# Side-chain swaps in a minibinder against a DUF3127 protein

The starting design was an 88-residue helical minibinder modelled against a DUF3127 domain-containing protein from Bacteroidales.

Target sequence: MEIKGKIIAVLPVRDGIGKTSGNEWKSREFVLETEESRPQSVCLQLMNANIDRYAVETGMTVHVKFDISARQWDNRWFNTLTAWEVTVIKDKEDVQS

Starting binder: SVEEKKRLALEVASEILREEGYSPNRAEEIRMGISVVLDKNAEVFDPEVIGAKYLELAKEAGFADYMGDQGDEVVRKTIARARARLAQ

Backbone model:
Amino acid sequence: MEIKGKIIAVLPVRDGIGKTSGNEWKSREFVLETEESRPQSVCLQLMNANIDRYAVETGMTVHVKFDISARQWDNRWFNTLTAWEVTVIKDKEDVQS
Amino acid sequence: SVEEKKRLALEVASEILREEGYSPNRAEEIRMGISVVLDKNAEVFDPEVIGAKYLELAKEAGFADYMGDQGDEVVRKTIARARARLAQ
């Protein structure tokens, strides 16, 4: 799935060591606002090496390829959108004056 | 009471999730998981025990390792802080 928008928030990186796998993991959430006539906020995450591969910053306009999955607690479902490719369309404005 | 402990735990969880900057969706997911674990383990109010039960239920629910680990950390902090407030 694909979405395009402007990054309006970047949340803290979280990390740890998987208790089952023993492998280190990292995750970072970011929020983009769609470029539609009725803008929507969409929260996505980057995992592990993708955090370093795709440096997301507030103010960038990006094209994101992502997967959607859901988890369940009792009768309530929680969506997660995981970005696997981020392409910068418009970088932050270069402030050189 | 059990209901009082659960209410305090959910309040404390909300505080910790806000302090640590969890997104609203992840925060609500973790809070819901705490509610579920406490309902199933009503006579236990120990950080290590409740955290381990949270991880078990998250694994059964198909959570990725990192999501279970994030929740486990919050659960342990939540119960520890809640116990400290009850013991004051």
């Amino acid at each position: 799935m694909e979405i395009k928008g402007k990054i309006i928030a970047v949340l803290p990186v979280r990390d740890g060591i998987g208790k089952t796998s023993g492998n280190e993991w990292k995750s970072r959430e970011f929020v983009l606002e769609t470029e539609e006539s009725r803008p929507q906020s969409v929260c996505l995450q980057l995992m592990n090496a993708n955090i370093d591969r795709y440096a997301v910053e507030t103010g960038m306009t990006v094209h994101v390829k992502f997967d959607i999955s859901a988890r369940q607690w009792d009768n309530r479902w929680f969506n997660t959108l995981t970005a696997w490719e981020v392409t910068v369309i418009k970088d932050k404005e270069d402030v050189q004056s | 009471s059990v209901e009082e402990k659960k209410r305090l735990a959910l309040e404390v969880a909300s505080e910790i999730l806000r302090e640590e900057g969890y997104s609203p969706n992840r925060a609500e997911e973790i809070r819901m998981g705490i509610s579920v674990v406490l309902d199933k383990n009503a006579e236990v109010f120990d950080p290590e025990v409740i955290g381990a039960k949270y991880l078990e239920l998250a694994k059964e629910a198909g959570f990725a390792d990192y999501m279970g680990d994030q929740g486990d950390e919050v659960v342990r902090k939540t119960i520890a802080r809640a116990r400290a407030r009850l013991a004051q």

The binder lay across the target's strands. Its first loop met target Arg14, helices 2 and 3 gathered around target Trp73, and helix 4 rested on target Trp25. All structures and binding effects described here were computed, and none was measured in a laboratory.

Each mutant was compared with the working design, the best found up to that point. Swaps always refer to binder positions.

## Y54L/M67Y

Tyr54 in helix 3 packed against target Trp73, and Met67 in helix 4 against target Arg71. Swapping both had a strongly negative predicted effect. The mutant found no reliable binding position, so neither swap could be singled out.

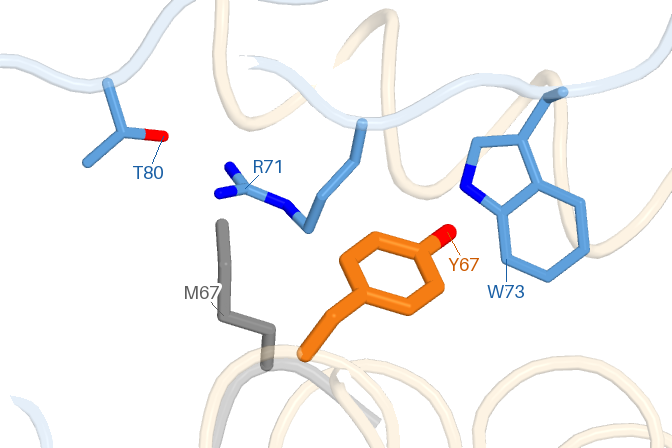
M67Y near target Arg71, Trp73 and Thr80, with the old side chain gray, the new one orange and target residues blue. Dashes in these pictures mark polar contacts in a single prediction; the description keeps to bonds found in a majority of the models.

## F63Y

Phe63, in the loop before helix 4, lay against target Arg71 and Trp73. With tyrosine there, predicted binding was weaker. The added hydroxyl hydrogen-bonded to Trp73, but binder Asp72 lost its salt bridge to target Lys19, among other changes that may have outweighed the gain.

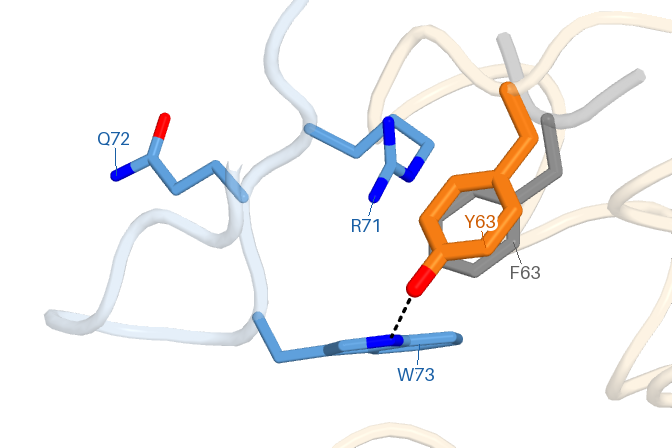
F63Y beside target Arg71, Gln72 and Trp73.

## G21E

Gly21, in the first loop, made a backbone hydrogen bond to target Arg14. The modelled interface improved with glutamate, and this mutant became the working design. Glu21 kept the bond and packed against target Pro12, probably helping by covering surface that glycine could not reach.

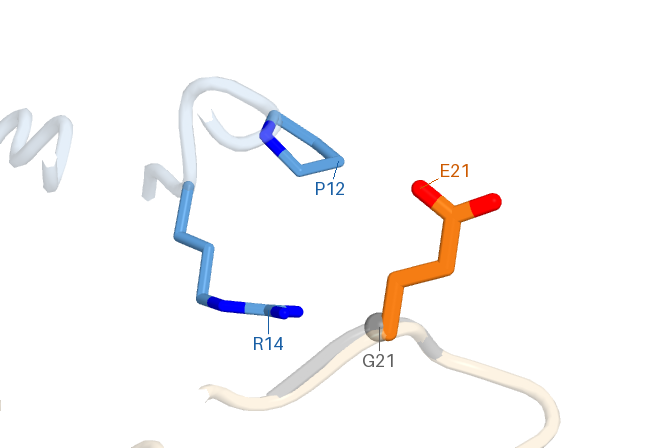
G21E with target Pro12 and Arg14.

## R26Q

Arg26 in helix 2 sat close to another positive charge, target Arg71. The predicted effect of neutral glutamine was negative. Gln26 packed against target Glu29, but hydrogen bonds to target Trp73 and Ser27 disappeared elsewhere. Removing an apparent repulsion was evidently not enough.

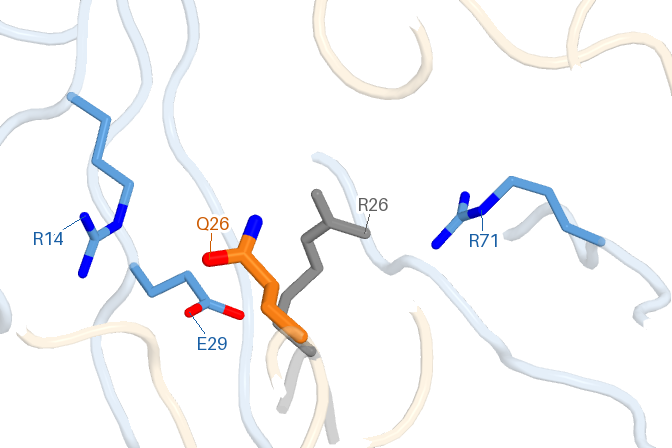
R26Q among target Arg14, Glu29 and Arg71.

## F63Y/A64P

Phe63 touched target Arg71 and Trp73, while neighboring Ala64 had no steady contact. Predicted binding was stronger with both swapped, and both were carried forward. Tyr63 again hydrogen-bonded to Trp73, Pro64 grazed Arg71, and binder Asp69 gained a bond to the backbone of target Gly18. Proline may have stiffened the loop in a shape that suited tyrosine, although it was never tested alone and Glu21 was now present too.

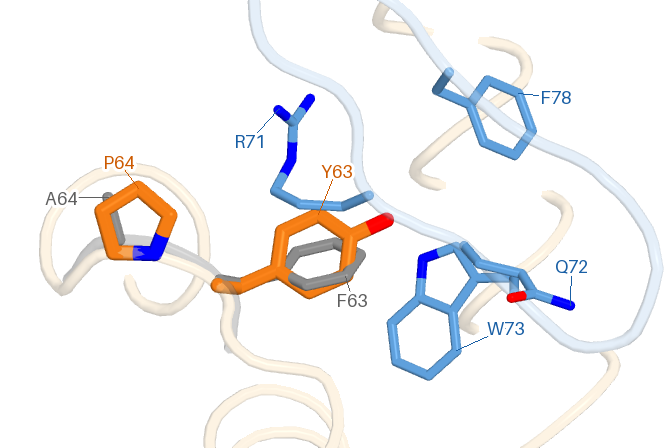
F63Y/A64P near target Arg71, Gln72, Trp73 and Phe78.

## E21L/R76L

Glu21 contacted target Pro12 and Arg14, while binder Arg76 in helix 4 lay near the like-charged target Lys19. With leucine at both positions, the modelled interface deteriorated sharply. No dependable docking arrangement emerged, leaving the cause unresolved.

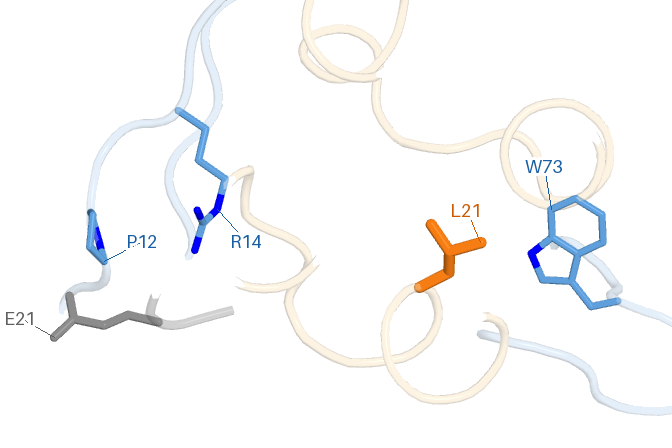
E21L, overlaid on the working design's pose, with target Pro12, Arg14 and Trp73.

## R26Q in the new background

Arg26 now only brushed target Glu29. Glutamine once more gave weaker predicted binding. It made glancing contact with target Arg14 and Glu29, and the bond from binder Asp69 to target Gly18 was lost. Both results could reflect a useful attraction between arginine and the target's glutamate.

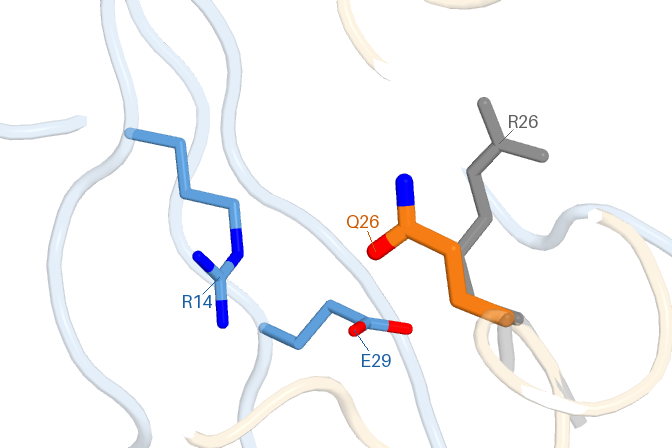
R26Q between target Arg14 and Glu29.

## M32H/Y66D

Met32 in helix 2 packed against target Trp73, Arg76 and Phe78. Tyr66 in helix 4 covered target Trp25, Gln45 and Met47, hydrogen-bonding to Gln45. The pair of swaps had a negative predicted effect. His32 kept its neighbors and bonded to the Trp73 backbone, whereas Asp66 lost Gln45. A small charged group was plausibly a poor substitute for a ring on this largely nonpolar patch.

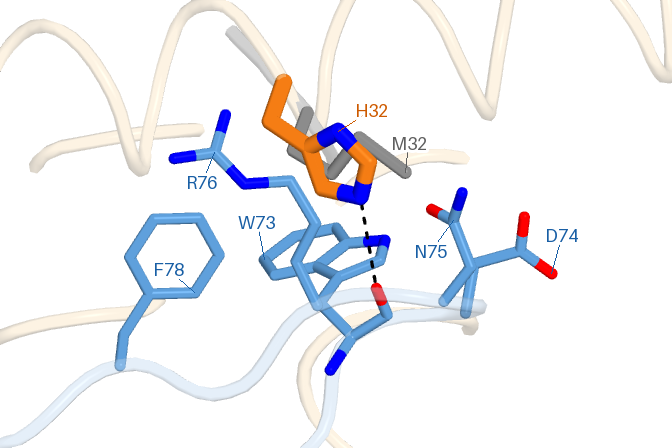
M32H beside target Trp73, Asp74, Asn75, Arg76 and Phe78.

## E29Y

Binder Glu29 in helix 2 formed a salt bridge with target Arg71, made a backbone hydrogen bond to Trp73 and touched Phe78. Predicted binding was much weaker with tyrosine. The last two contacts survived, but the salt bridge went, as did bonds elsewhere to target Gly18 and Ser27. Lost charge and added bulk may both have contributed.

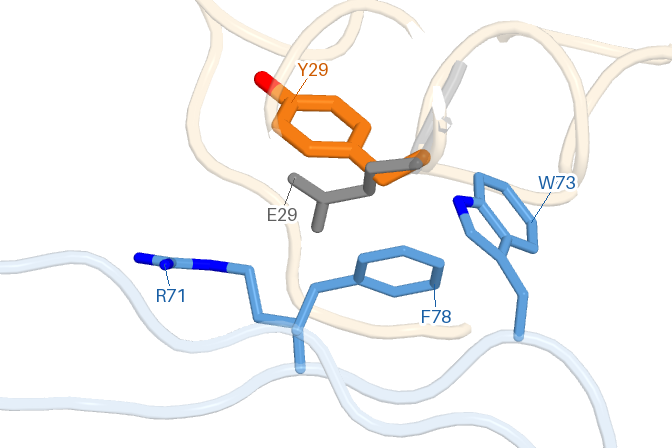
E29Y with target Arg71, Trp73 and Phe78.

## A58P

Ala58 in helix 3 rested against target Trp73. The modelled interface deteriorated greatly with proline. Pro58 still touched Trp73, but binder Glu29 and Tyr63 lost their hydrogen bonds to it. Proline lacks the backbone NH that a helix needs and probably distorted the pocket.

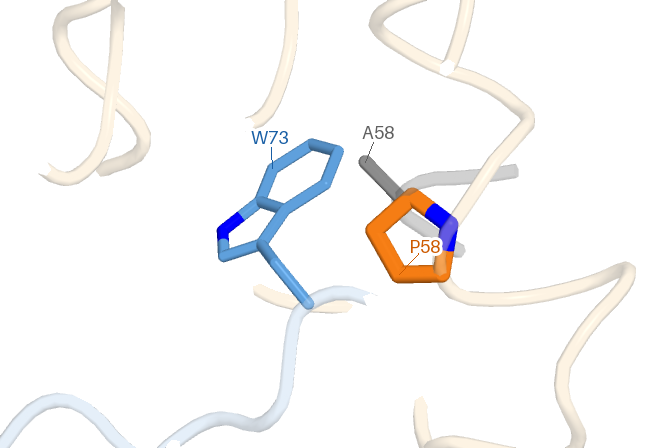
A58P against target Trp73.

## M32H

Met32, lying against target Trp73, Arg76 and Phe78, was next swapped alone. Predicted binding was essentially unchanged, and the working design kept methionine. His32 bonded to the Trp73 backbone, perhaps offsetting bonds lost by binder Asn25 and Glu29. This pointed to Y66D as the likely liability in the earlier pair.

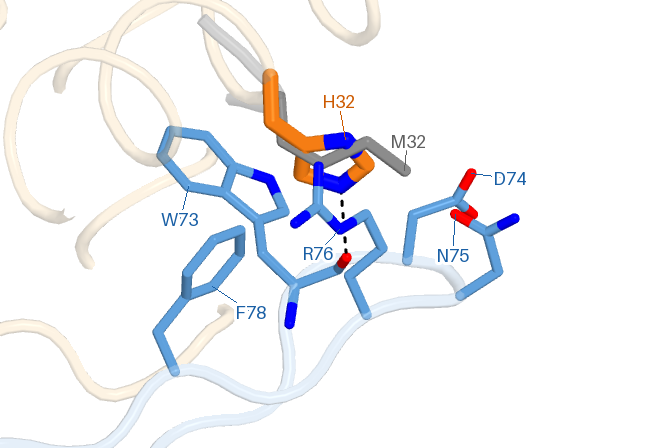
M32H with target Trp73, Asp74, Asn75, Arg76 and Phe78.

## M67N

Met67 packed against target Arg71 and Thr80. With asparagine, the predicted effect was negative. Asn67 left both partners and hydrogen-bonded to target Ser21, while the bond from binder Asp69 to target Gly18 vanished. A short polar side chain apparently filled this space less well.

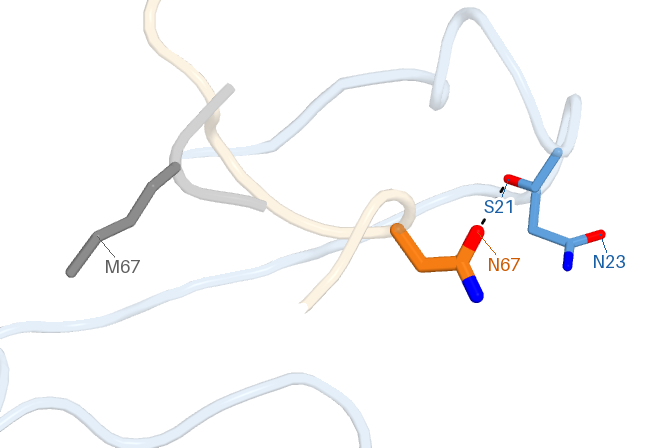
M67N near target Ser21 and Asn23, with the old binder overlaid on the new pose.

## Y22W

Tyr22, in the first loop, lay against target Arg14. Enlarging it to tryptophan weakened predicted binding. Trp22 reached no new partner, and binder contacts with target Gln45 and Gly18 diminished. The larger ring may have nudged the binder out of position.

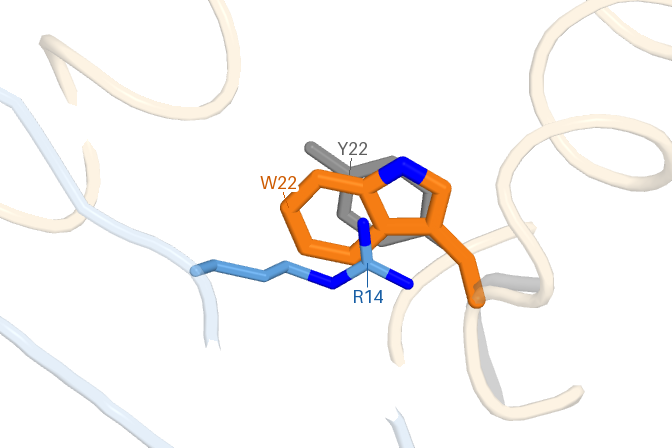
Y22W against target Arg14.

## D69Y

Asp69 in helix 4 touched and hydrogen-bonded to both target Trp25 and the Gly18 backbone. Tyrosine made the modelled interface deteriorate. It spread over Gly18, Lys19 and Trp25 and bonded to the Thr20 backbone, but lost both original bonds. A compact hydrogen-bond acceptor seemed to suit this site better.

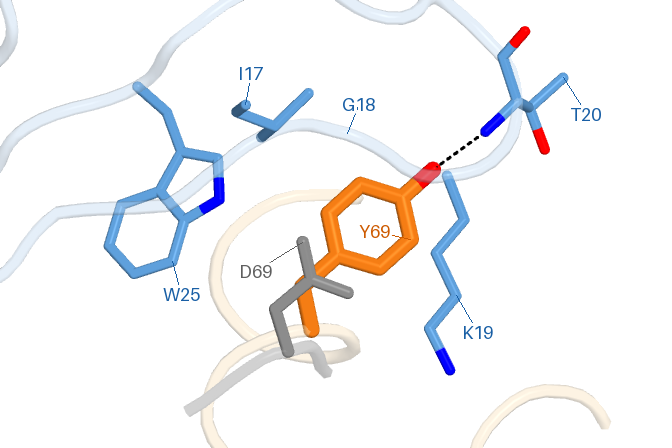
D69Y among target Ile17, Gly18, Lys19, Thr20 and Trp25.

## E20W/Y22W

Glu20, at the end of helix 1, made a backbone hydrogen bond to target Arg14, against which Tyr22 packed. Two tryptophans gave much weaker predicted binding. Both rings touched Arg14, but binder Glu21 lost its backbone bond to it. As Y22W alone had cost less, the second ring probably added crowding or removed a helpful negative charge.

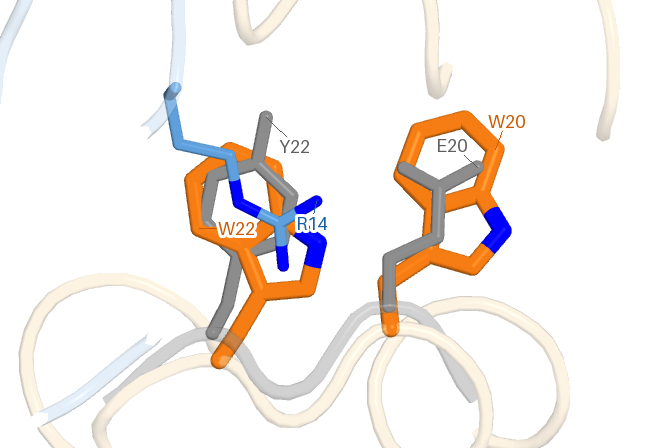
E20W/Y22W around target Arg14.

## N25I/G33S

In helix 2, Asn25 hydrogen-bonded to the backbone of target Asn79, and Gly33 skimmed target Trp73. Swapping both had a large negative predicted effect. Ile25 made no steady contact. Ser33 packed against Trp73, which lost its bonds to binder Glu29 and Tyr63. Either the missing polar anchor or crowding of Trp73 could have been responsible.

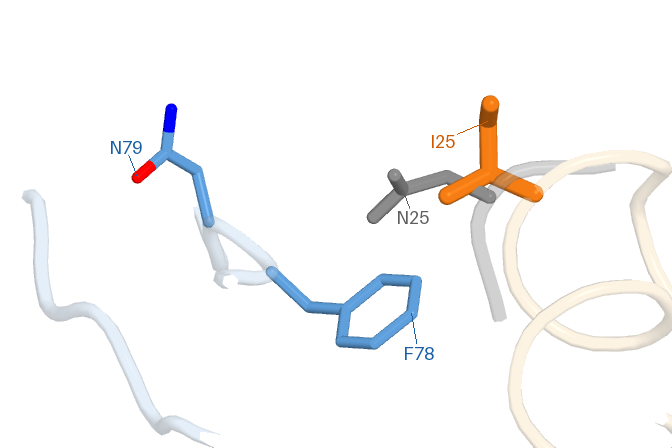
N25I near target Phe78 and Asn79.

## Q70L

Gln70 in helix 4 packed against target Trp25 and hydrogen-bonded to target Ser27. Leucine strengthened predicted binding and entered the working design. It gave up the bond but touched both Trp25 and Arg14, suggesting that nonpolar packing was worth more here. Binder Arg26 gained contacts with target Glu29 and Gln45, while binder Glu29 lost its salt bridge and Met67 its packing, so neither appeared indispensable.

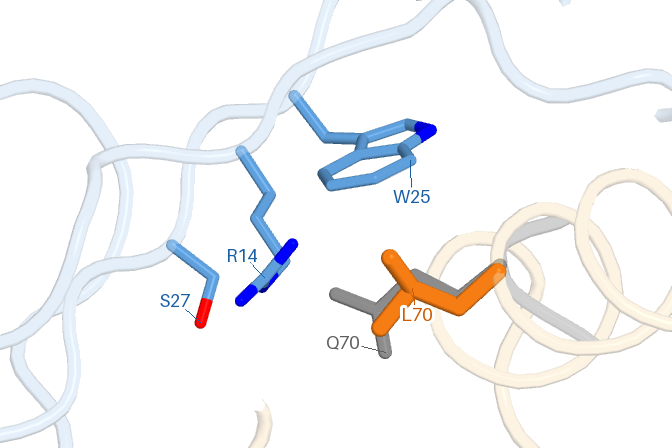
Q70L with target Arg14, Trp25 and Ser27.

## L55V

Leu55 in helix 3 touched target Lys19. Shortening it to valine left predicted binding about the same, and leucine was retained. Val55 made no steady contact, implying that this packing contributed little.

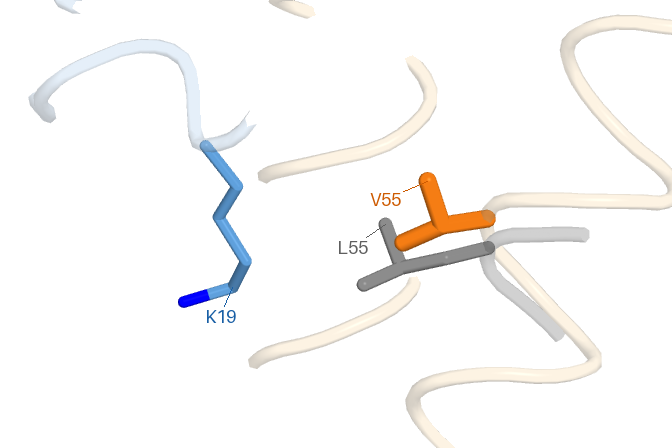
L55V near target Lys19.

## The final design

The best design carried G21E/F63Y/A64P/Q70L. Its predicted binding was much stronger than that of the starting design, and its interface was modelled with confidence.

Final binder: SVEEKKRLALEVASEILREEEYSPNRAEEIRMGISVVLDKNAEVFDPEVIGAKYLELAKEAGYPDYMGDLGDEVVRKTIARARARLAQ

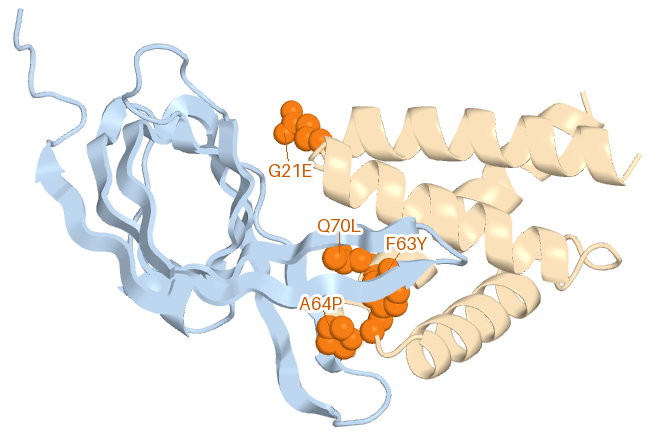
The final complex, with the target pale blue, the binder pale orange and the side chains that differ from the start as orange spheres.

## What the target wants

The predictions favored a close-fitting pocket around target Trp73, lined by binder Met32, Val36, Tyr54, Leu57, Ala58 and Tyr63. Histidine was tolerated at 32, and tyrosine at 63 was favored only in designs that also held Glu21 and Pro64. Around target Trp25, the preferred combination was an aromatic ring at binder position 66, a short acceptor at 69 and a nonpolar leucine at 70.

At target Arg14, the models favored backbone bonds from binder Glu20 and Glu21, with Tyr22 alongside and the Glu21 side chain reaching target Pro12. They also supported keeping binder Arg26, Glu29, Met67 and, less certainly, Asn25.

The swaps to avoid, by these predictions, were proline within helix 3, tryptophans crowded around target Arg14, and tyrosine in place of the acids at binder positions 29 and 69. A new hydrogen bond or a larger ring did not ensure stronger predicted binding when existing contacts were lost along the way.